# Editing a minibinder against a Prevotella periplasmic heavy metal sensor

The target, a periplasmic heavy metal sensor from unclassified Prevotella (possibly one domain of it): MKRLFLTLISIAFLLLTASSQSRDKRLSKEHYQAQLAQFIIQEAQFTAKEAADFRVIFKEMQNKQRKTFEAMKDIWHKPGRGEKECAEAIRQKDKMDIELKNLQQQYHNKLLKVMPASKVFKAIIAEDKFHRQMLRKWSNKPKK

The starting binder, 74 residues long: MELTEEELEELEEEAFERYFEVQEKIENGRVSEEELEELAELFEKVAENTSDSTIVKMLVYLLPEILDEVREQQ

In silico complex, binder last:
């Protein structure tokens, strides 16, 4: 039963309804990123050169963000018990939050070197829109 | 109906706590479809109420991984 895989409501996801599910886990992550990249390119109307430069920058930044998200999971999963442990957890959480914002700024600055600011701004909006639409679809709730 | 900042923080904490509870149940083979639906609803509710795109990205990162693990167990 592949309900959530089918509920991703993806642009070209039908091409991925092959047989093996263990291989599909890794392919599903790659195809989510590819669908997101395609959505951004279309919404912000990138030229072919802008799209090529964007794809390289986007892949690098997604990988860095993923590593930071994994580190944050460890912080959330290890509750502090004493005052000193809680204080350290707060510092580490704040540090990771700052690191995520720094990565986001680096991502935007790299895009600004290869495309107009108006397209970077549209790309930022498109990415957020895509993520929110996916979460809504996975919850099976219509937007009110 | 907008959540206060405190209510949103509580909702975020609930969402991440539930995520780890569900993750533990998956490892023990005891997760239900209802629990997965409740988690997805909780994540969408956080996304609906937050303006922080970093939180939304984290939610998008976490949810598909957990659903992919369930599919591998089937």
């Amino acid at each position: 039963m592949k309900r959530l895989f089918l509920t991703l409501i993806s642009i070209a996801f039908l091409l991925l309804t092959a047989s093996s599910q263990s291989r599909d886990k890794r392919l599903s992550k790659e195809h989510y990123q590819a669908q997101l990249a395609q959505f951004i390119i279309q919404e912000a109307q990138f030229t072919a050169k802008e799209a090529a430069d964007f794809r390289v920058i986007f892949k690098e930044m997604q990988n860095k963000q993923r590593k930071t998200f994994e580190a944050m999971k460890d912080i959330w999963h290890k509750p502090g018990r004493g005052e000193k442990e809680c204080a350290e957890a707060i510092r580490q959480k704040d540090k990771m939050d700052i690191e995520l914002k720094n990565l986001q700024q680096q991502y935007h600055n790299k895009l600004l070197k290869v495309m107009p600011a108006s397209k970077v701004f549209k790309a930022i909006i498109a990415e957020d829109k895509f993520h929110r639409q996916m979460l809504r679809k996975w919850s099976n709730k219509p937007k009110k | 109906m907008e959540l206060t900042e405190e209510e949103l923080e509580e909702l975020e904490e609930e969402a991440f706590e539930r995520y780890f509870e569900v993750q533990e149940k998956i490892e023990n083979g005891r997760v239900s479809e209802e629990e997965l639906e409740e988690l997805a609803e909780l994540f969408e509710k956080v996304a609906e109420n937050t303006s922080d795109s970093t939180i939304v990205k984290m939610l998008v990162y976490l949810l598909p991984e957990i659903l992919d693990e369930v599919r591998e167990q089937q």

The site is mostly helical, with exposed hydrophobic side chains among many basic ones. Binder helix 3 lies across target Phe69, Lys73, His131, Leu135 and Trp138. Helix 1 covers target Trp76 and His77, while helix 2 runs along the target from Arg132 to Lys141. All structures and binding changes described here are computational predictions, not laboratory observations.

## Ala40Ile/Tyr61Ala

In the model, Ala40Ile/Tyr61Ala renders the binder far less sticky toward the target, with no reliable placement. The starting Tyr61 rests against target Arg66, Phe69 and Glu70 and hydrogen-bonds to Glu70, work that a methyl group cannot do. Isoleucine may also crowd the spot where binder Ala40 meets target Ser139. The starting design remains the running best.

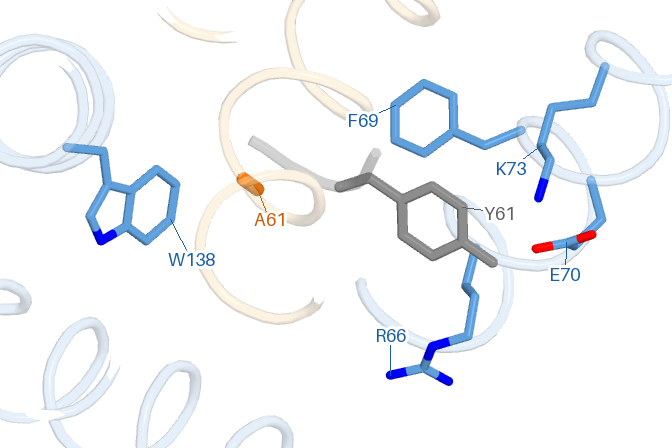
Tyr61Ala laid onto the earlier pose, with the old side chain gray, the new one orange, and target Arg66, Phe69 and Glu70 among the blue residues. In every panel, a dashed line is a polar contact in that particular model; only those that persist from model to model count as bonds in the text.

## Phe20Met/Glu33Val/Asp52Met

As predicted, Phe20Met/Glu33Val/Asp52Met is a large loss for binding, and the mutant cannot be placed with confidence. It gives up a ring against target Lys73, Trp76 and His77, and a carboxylate paired with target Lys101. Either loss could matter, whereas binder Glu33 has no lasting contact to lose.

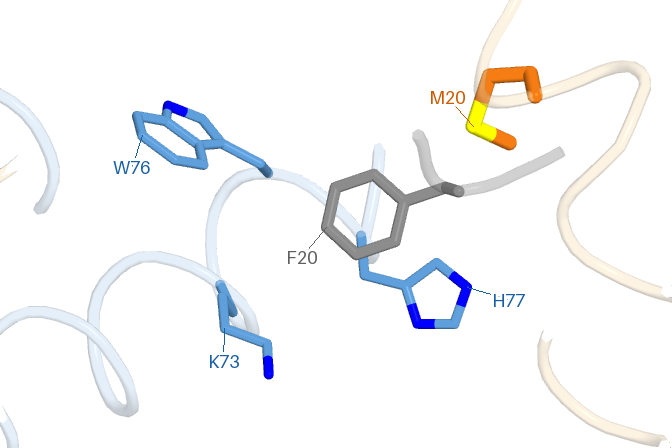
Phe20Met laid onto the earlier pose, with target Lys73, Trp76 and His77.

## Phe16His/Leu63Ile/Asp68Glu

Phe16His/Leu63Ile/Asp68Glu is expected to make the binder looser than the running best. The new His16 and Ile63 still meet target Trp76 and Trp138, respectively, but Glu68 lets go of target Lys25. The binder shifts, separating its Phe20 from target Lys73 and its Pro64 from target Trp138. Contacts gained along helix 3 apparently do not compensate.

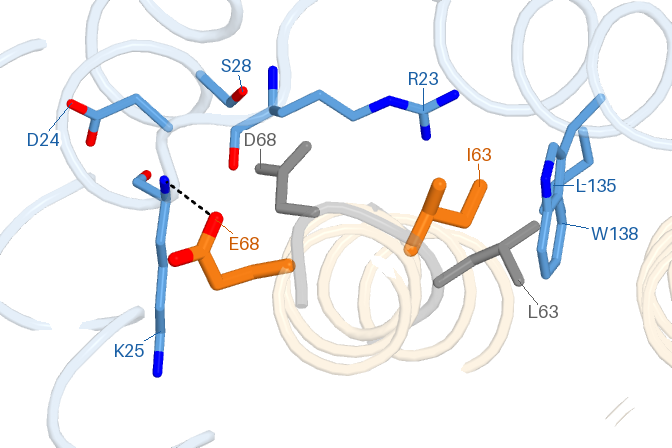
Leu63Ile/Asp68Glu, with target Lys25, Leu135 and Trp138.

## Thr54Trp/Val56Lys/Lys57His

Predicted affinity class for Thr54Trp/Val56Lys/Lys57His: severely compromised. No dependable complex emerges, so only the old contacts offer clues. A bulky ring replaces the threonine that hydrogen-bonds to target Lys101 and Gln104, a positive charge replaces the valine beside target His131 and Arg132, and histidine is unlikely to keep the salt bridge to target Glu127.

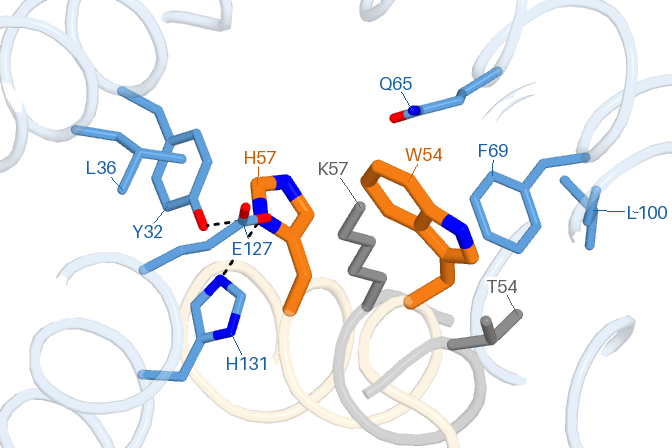
Thr54Trp/Lys57His, with target Phe69, Leu100, Glu127 and His131.

## Glu44Gln/Leu67Ile

In the model, Glu44Gln/Leu67Ile leaves the binder about as sticky as before. Binder Gln44 loses the salt bridge to target Arg136 and the contact with Leu135, but hydrogen-bonds to the Arg136 backbone, perhaps an even trade. Binder position 67 has no steady partner with either side chain. Neither edit is kept.

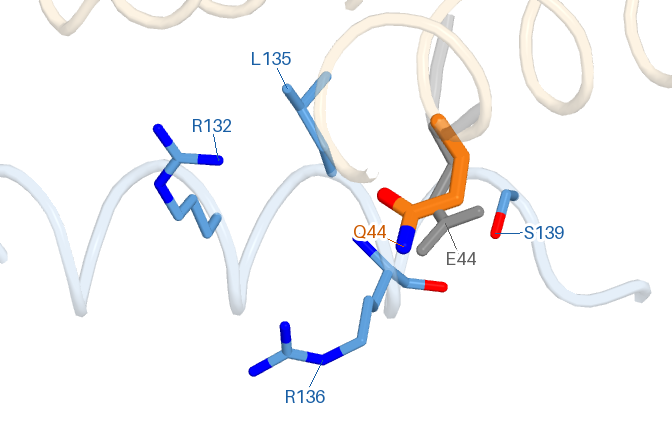
Glu44Gln, with target Arg132, Leu135, Arg136 and Ser139.

## Tyr19Phe/Val60Pro/Tyr61Met

By the computed result, Tyr19Phe/Val60Pro/Tyr61Met is a large loss for binding, leaving the binder's position uncertain. Proline probably distorts helix 3 where Val60 meets target Tyr32, His131, Leu135 and Trp138. Methionine lacks both the ring of Tyr61 and its hydroxyl for target Glu70. Binder Tyr19 only grazes target Lys73 and seems a lesser suspect.

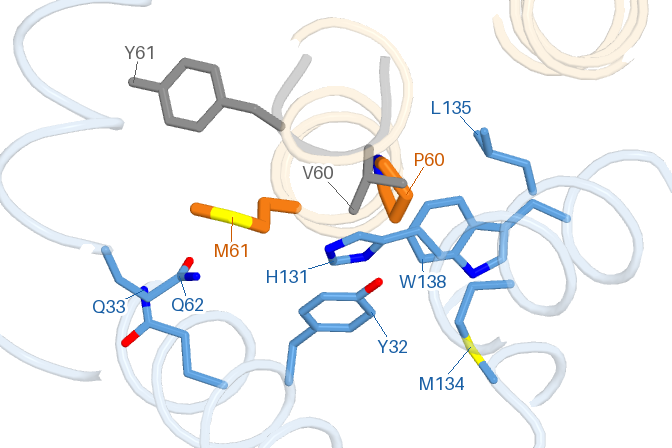
Val60Pro/Tyr61Met laid onto the earlier pose, with target Tyr32, His131, Leu135 and Trp138.

## Phe20Trp/Glu37Gln/Met58Phe

Phe20Trp/Glu37Gln/Met58Phe is expected to make the binder tighter than the running best. Trp20 offers a broader ring to the same target residues, Lys73, Trp76 and His77. Phe58 keeps target Phe69 and Trp76 and exchanges Lys73 for Met72, while Gln37 adds a hydrogen bond to the backbone of target Ser139. Fuller aromatic coverage plausibly helps, though no edit is isolated. All three carry forward.

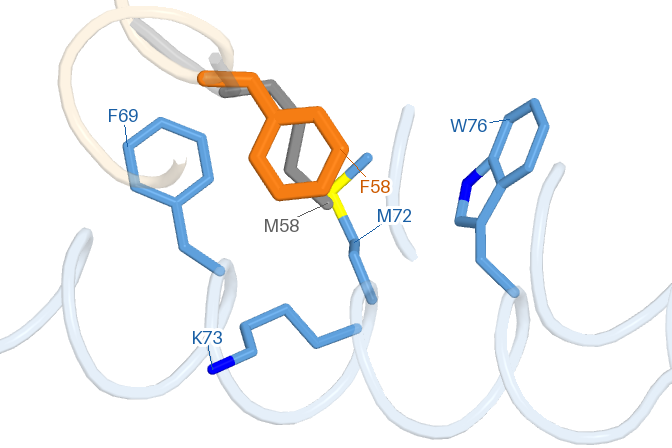
Met58Phe, with target Phe69, Met72, Lys73 and Trp76.

## Trp20Gln/Val60Ala/Tyr61Asp

Predicted affinity class for Trp20Gln/Val60Ala/Tyr61Asp: compromised. All three side chains shrink, and the binder shifts. Gln20 loses target Lys73 but bonds to the Lys78 backbone, and Ala60 loses target Tyr32 and Trp138. Asp61 retains only target Phe69, and its charge may be unwelcome near Glu70, which accepts a hydrogen bond from the tyrosine.

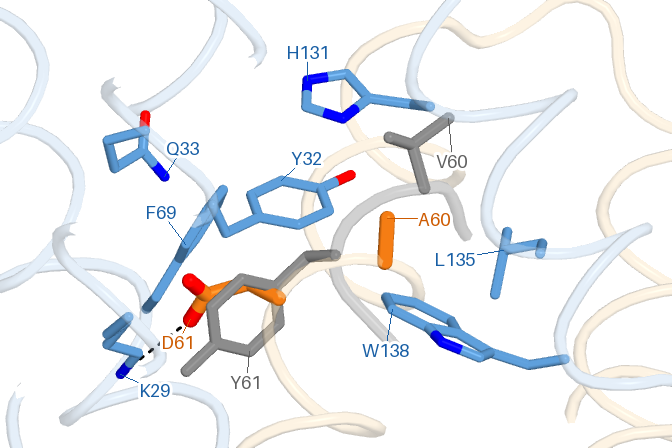
Val60Ala/Tyr61Asp, with target Tyr32, Phe69, His131, Leu135 and Trp138.

## Lys57Gln/Pro64Leu

In the model, Lys57Gln/Pro64Leu renders the binder stickier toward the target. Gln57 trades a salt bridge with target Glu127 for a hydrogen bond to Gln65, staying against Phe69 and His131. Where proline touches only target Trp138, Leu64 also reaches Ser28, Lys29 and Tyr32. Removing a proline may steady helix 3 as well. Both edits join the running best, their separate contributions unknown.

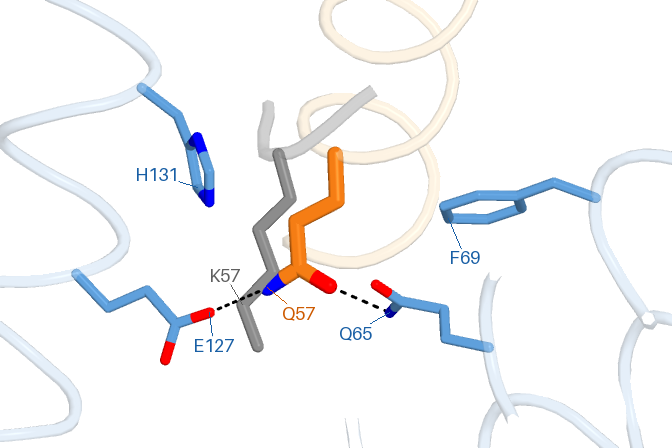
Lys57Gln, with target Gln65, Phe69, Glu127 and His131.

## Glu34Gln/Arg71Gly

As the prediction has it, Glu34Gln/Arg71Gly is a non-event for binding. Binder position 34 has no regular partner before or after. Gly71 drops a hydrogen bond to target Ser28, suggesting that this bond near the binder's end is worth little. The edits are not kept.

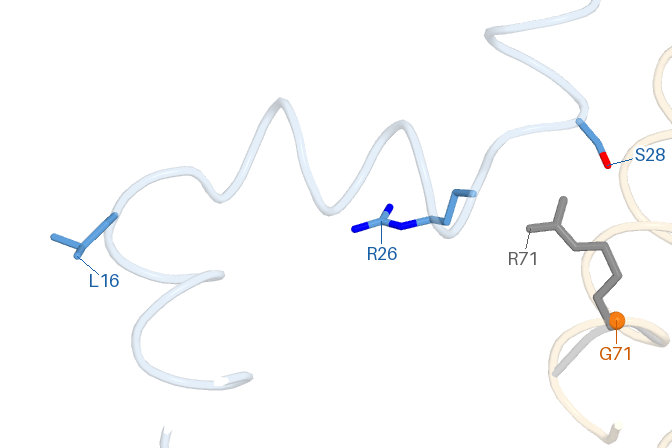
Arg71Gly, with target Leu16, Arg26 and Ser28.

## Gln23Glu/Val60Ala/Leu67Phe

Gln23Glu/Val60Ala/Leu67Phe is predicted to give a tighter binder than the running best. Phe67 lies against target Arg26 and Trp138, whereas leucine meets Ser28. Ala60 only brushes the surface that valine covers, and Glu23 just reaches target Lys73. Elsewhere, binder Glu33 pairs with target Arg26 and binder Trp20 bonds to the Lys73 backbone.

The new ring may supply the gain, or alanine may let the helix settle differently. Val60Ala now appears in both a losing and a winning mutant, hinting that its companions account for the earlier loss. All three edits carry forward.

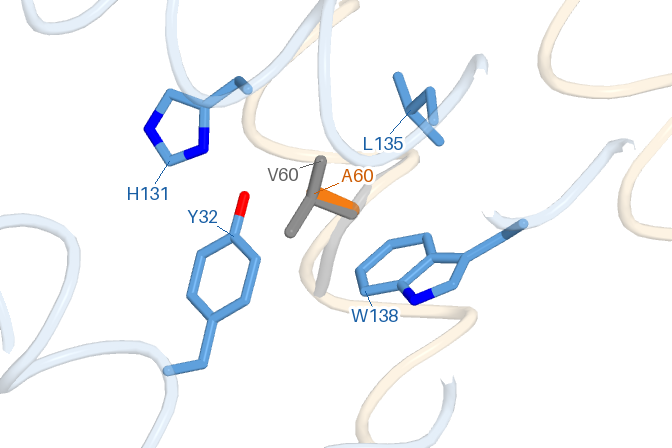
Val60Ala, with target Tyr32, His131, Leu135 and Trp138.

## Gln37Leu/Ser53Thr

Predicted affinity class for Gln37Leu/Ser53Thr: essentially unaltered. Leu37 touches target Ser139 but forfeits hydrogen bonds to its backbone and to Asn140. Thr53 preserves the bond to target Gln104 and adds contact with Asp128, which may offset that loss. The running best stands.

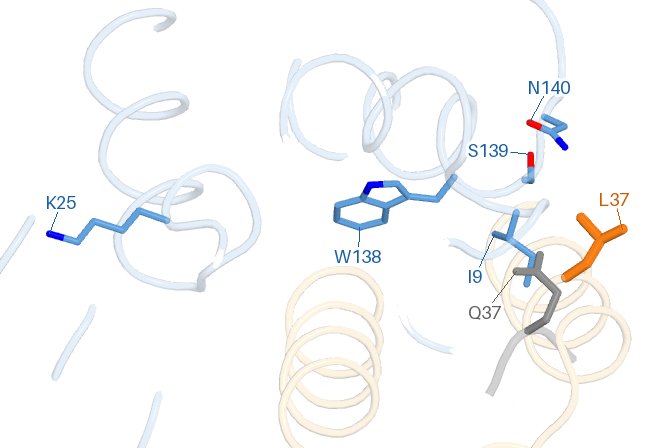
Gln37Leu, with target Trp138, Ser139 and Asn140.

## Trp20Thr/Leu36Tyr/Gln57Tyr

In the model, Trp20Thr/Leu36Tyr/Gln57Tyr renders the binder less sticky toward the target. Tyr57 spreads widely, hydrogen-bonding to target Gln33 and Gln62 instead of Gln65. However, Thr20 hardly reaches target Trp76 and His77, Tyr36 leaves target Arg26, and the binder shifts. Losing the tryptophan may outweigh the new contacts, or Tyr57 may itself displace the helix.

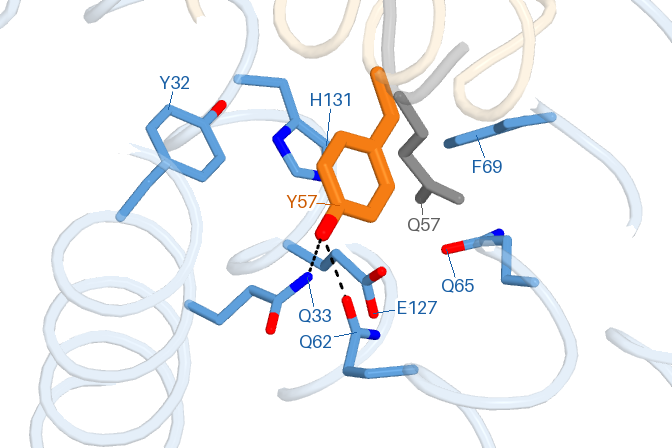
Gln57Tyr, with target Tyr32, Gln33, Gln62, Gln65, Phe69 and His131.

## Leu36Arg/Asp68Gly

By the computed result, Leu36Arg/Asp68Gly is a large loss for binding. Binder Leu36 touches target Arg26 and binder Asp68 touches target Lys29, but neither replacement holds a contact. Those small contacts hardly explain so large a drop. Added positive charge may be repelled by this basic region, and glycine may loosen helix 3.

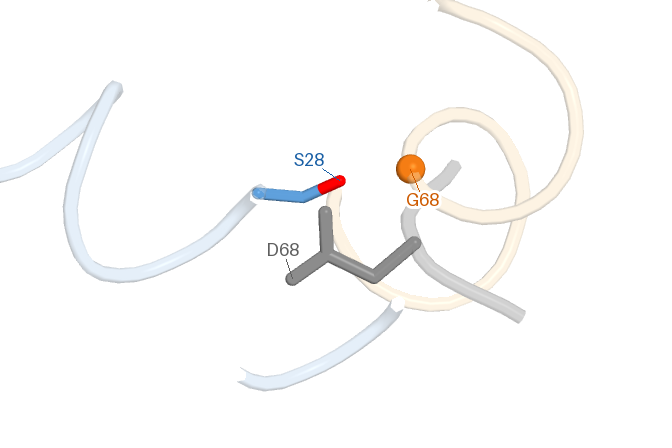
Asp68Gly, with the old binder laid onto the new pose and target Ser28 drawn.

## Glu41Ser/Thr54Asp/Leu63Trp

Glu41Ser/Thr54Asp/Leu63Trp is expected to leave the binder neither clearly tighter nor looser than the running best. Asp54 stays against target Leu100, forms a salt bridge with Lys101 and hydrogen-bonds to Gln104, so a small acid seems to suit this spot. Trp63 finds no partner beyond target Trp138, and Ser41 nearly loses target Ser139. None is kept.

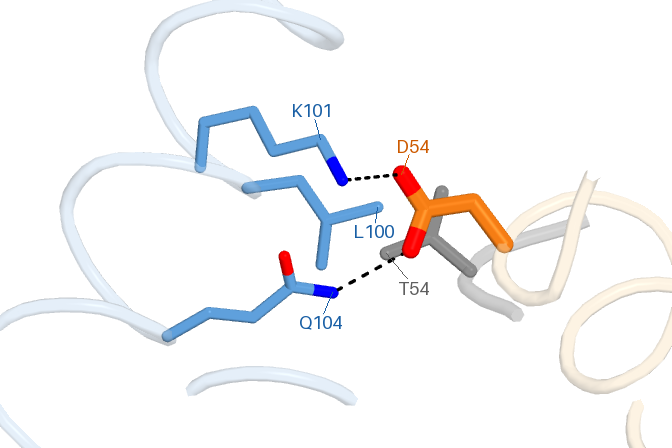
Thr54Asp, with target Leu100, Lys101 and Gln104.

## Glu41Met/Ala47Glu/Asp52Glu

Predicted affinity class for Glu41Met/Ala47Glu/Asp52Glu: about unaltered. Met41 still touches target Ser139, and Glu52 keeps the pairing with target Lys101. Glu47 adds packing and a salt bridge to target Arg132 without net benefit, possibly because the charges must shed water to pair. The edits are set aside.

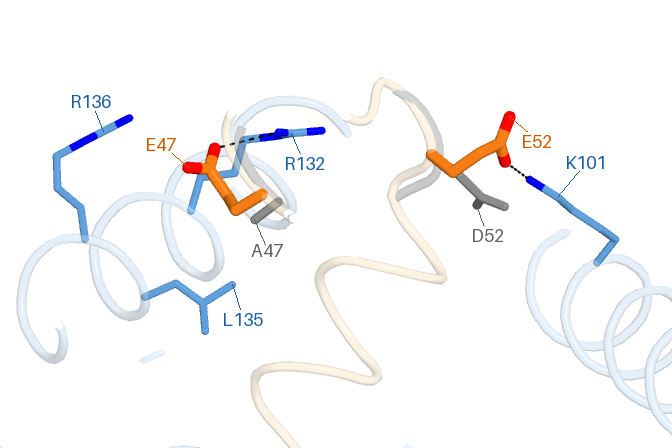
Ala47Glu/Asp52Glu, with target Lys101, Arg132, Leu135 and Arg136.

## Ala40His/Gln57His

In the model, Ala40His/Gln57His makes the binder less sticky. His57 lies against target Phe69 and His131 but lacks the hydrogen bond to Gln65. His40 gains a bond to the backbone of target Leu135, yet binder Gln37 and Glu41 lose their hold on target Ser139, suggesting that the added bulk disturbs helix 2's fit.

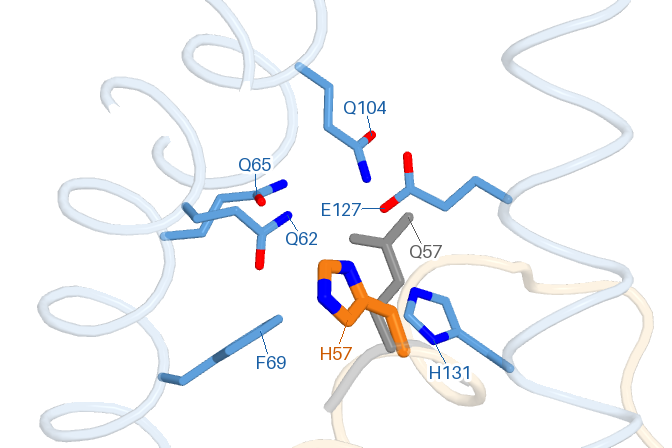
Gln57His, with target Gln65, Phe69, Glu127 and His131.

## Phe16Tyr/Glu65Arg/Arg71Val

As modelled, Phe16Tyr/Glu65Arg/Arg71Val is a non-event for binding. Arg65 turns a repulsion from target Glu70 into a salt bridge, but gives up pairing with target Lys29 and approaches the positive Lys73, so the effects may cancel. Tyr16 stays on target Trp76, and Val71 drops a bond to the backbone of target Arg26. The running best is unchanged.

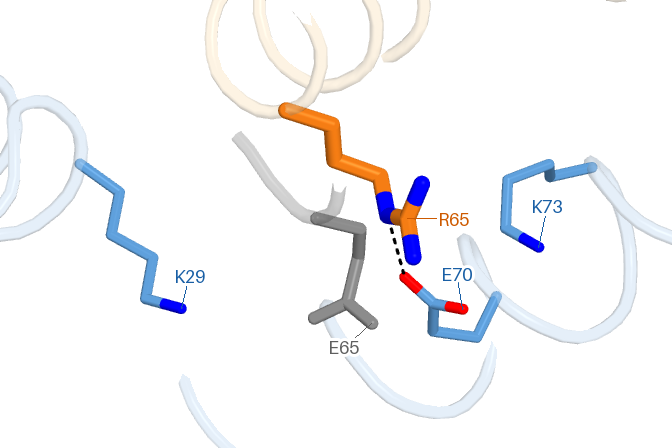
Glu65Arg, with target Lys29, Glu70 and Lys73.

## The combined edits

The overall best design carries Phe20Trp/Gln23Glu/Glu37Gln/Lys57Gln/Met58Phe/Val60Ala/Pro64Leu/Leu67Phe. It is predicted to bind far better than the start, and its interface is modelled with confidence.

Its sequence: MELTEEELEELEEEAFERYWEVEEKIENGRVSEEELQELAELFEKVAENTSDSTIVQFLAYLLLEIFDEVREQQ

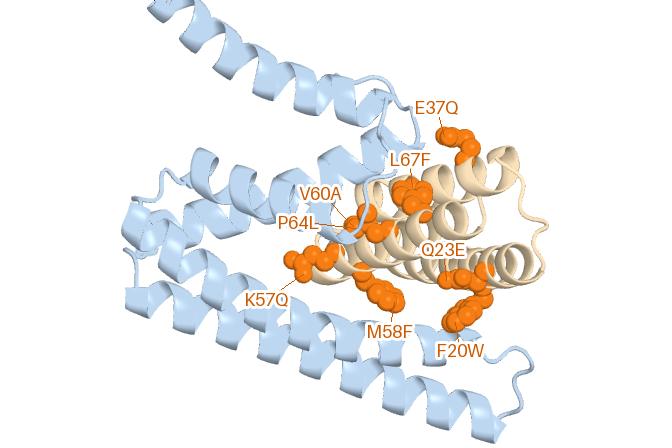
The whole final complex, with the target pale blue, the binder pale orange and side chains that differ from the start as orange spheres.

## What this target wants from a binder

The predictions favor large nonpolar side chains over two target patches. Binder Trp20, Phe58 and Tyr61 cover the stretch around target Phe69, Lys73 and Trp76, supported by Phe or Tyr at position 16. Binder Leu63, Leu64 and Phe67 gather around target Trp138, while position 60 can be as small as alanine.

Around these patches, the favored binder residues are polar: Gln57 for target Gln65, an acid at 52 for target Lys101, a hydroxyl at 53 for target Gln104, and Thr or Asp at 54. Binder positions 41, 44, 47, 65 and 71 tolerate the substitutions tried, and mutants with new salt bridges at 47, 54 or 65 bring no predicted gain.

Since every mutant combines edits, the cautions are inferences. The predictions argue against removing the rings at binder positions 20 and 61, putting rings at 54 or 57, enlarging Ala40, and placing proline at 60 or glycine at 68 within helix 3. They also disfavor positive charge at 36 or 56, where the binder faces the target's arginines.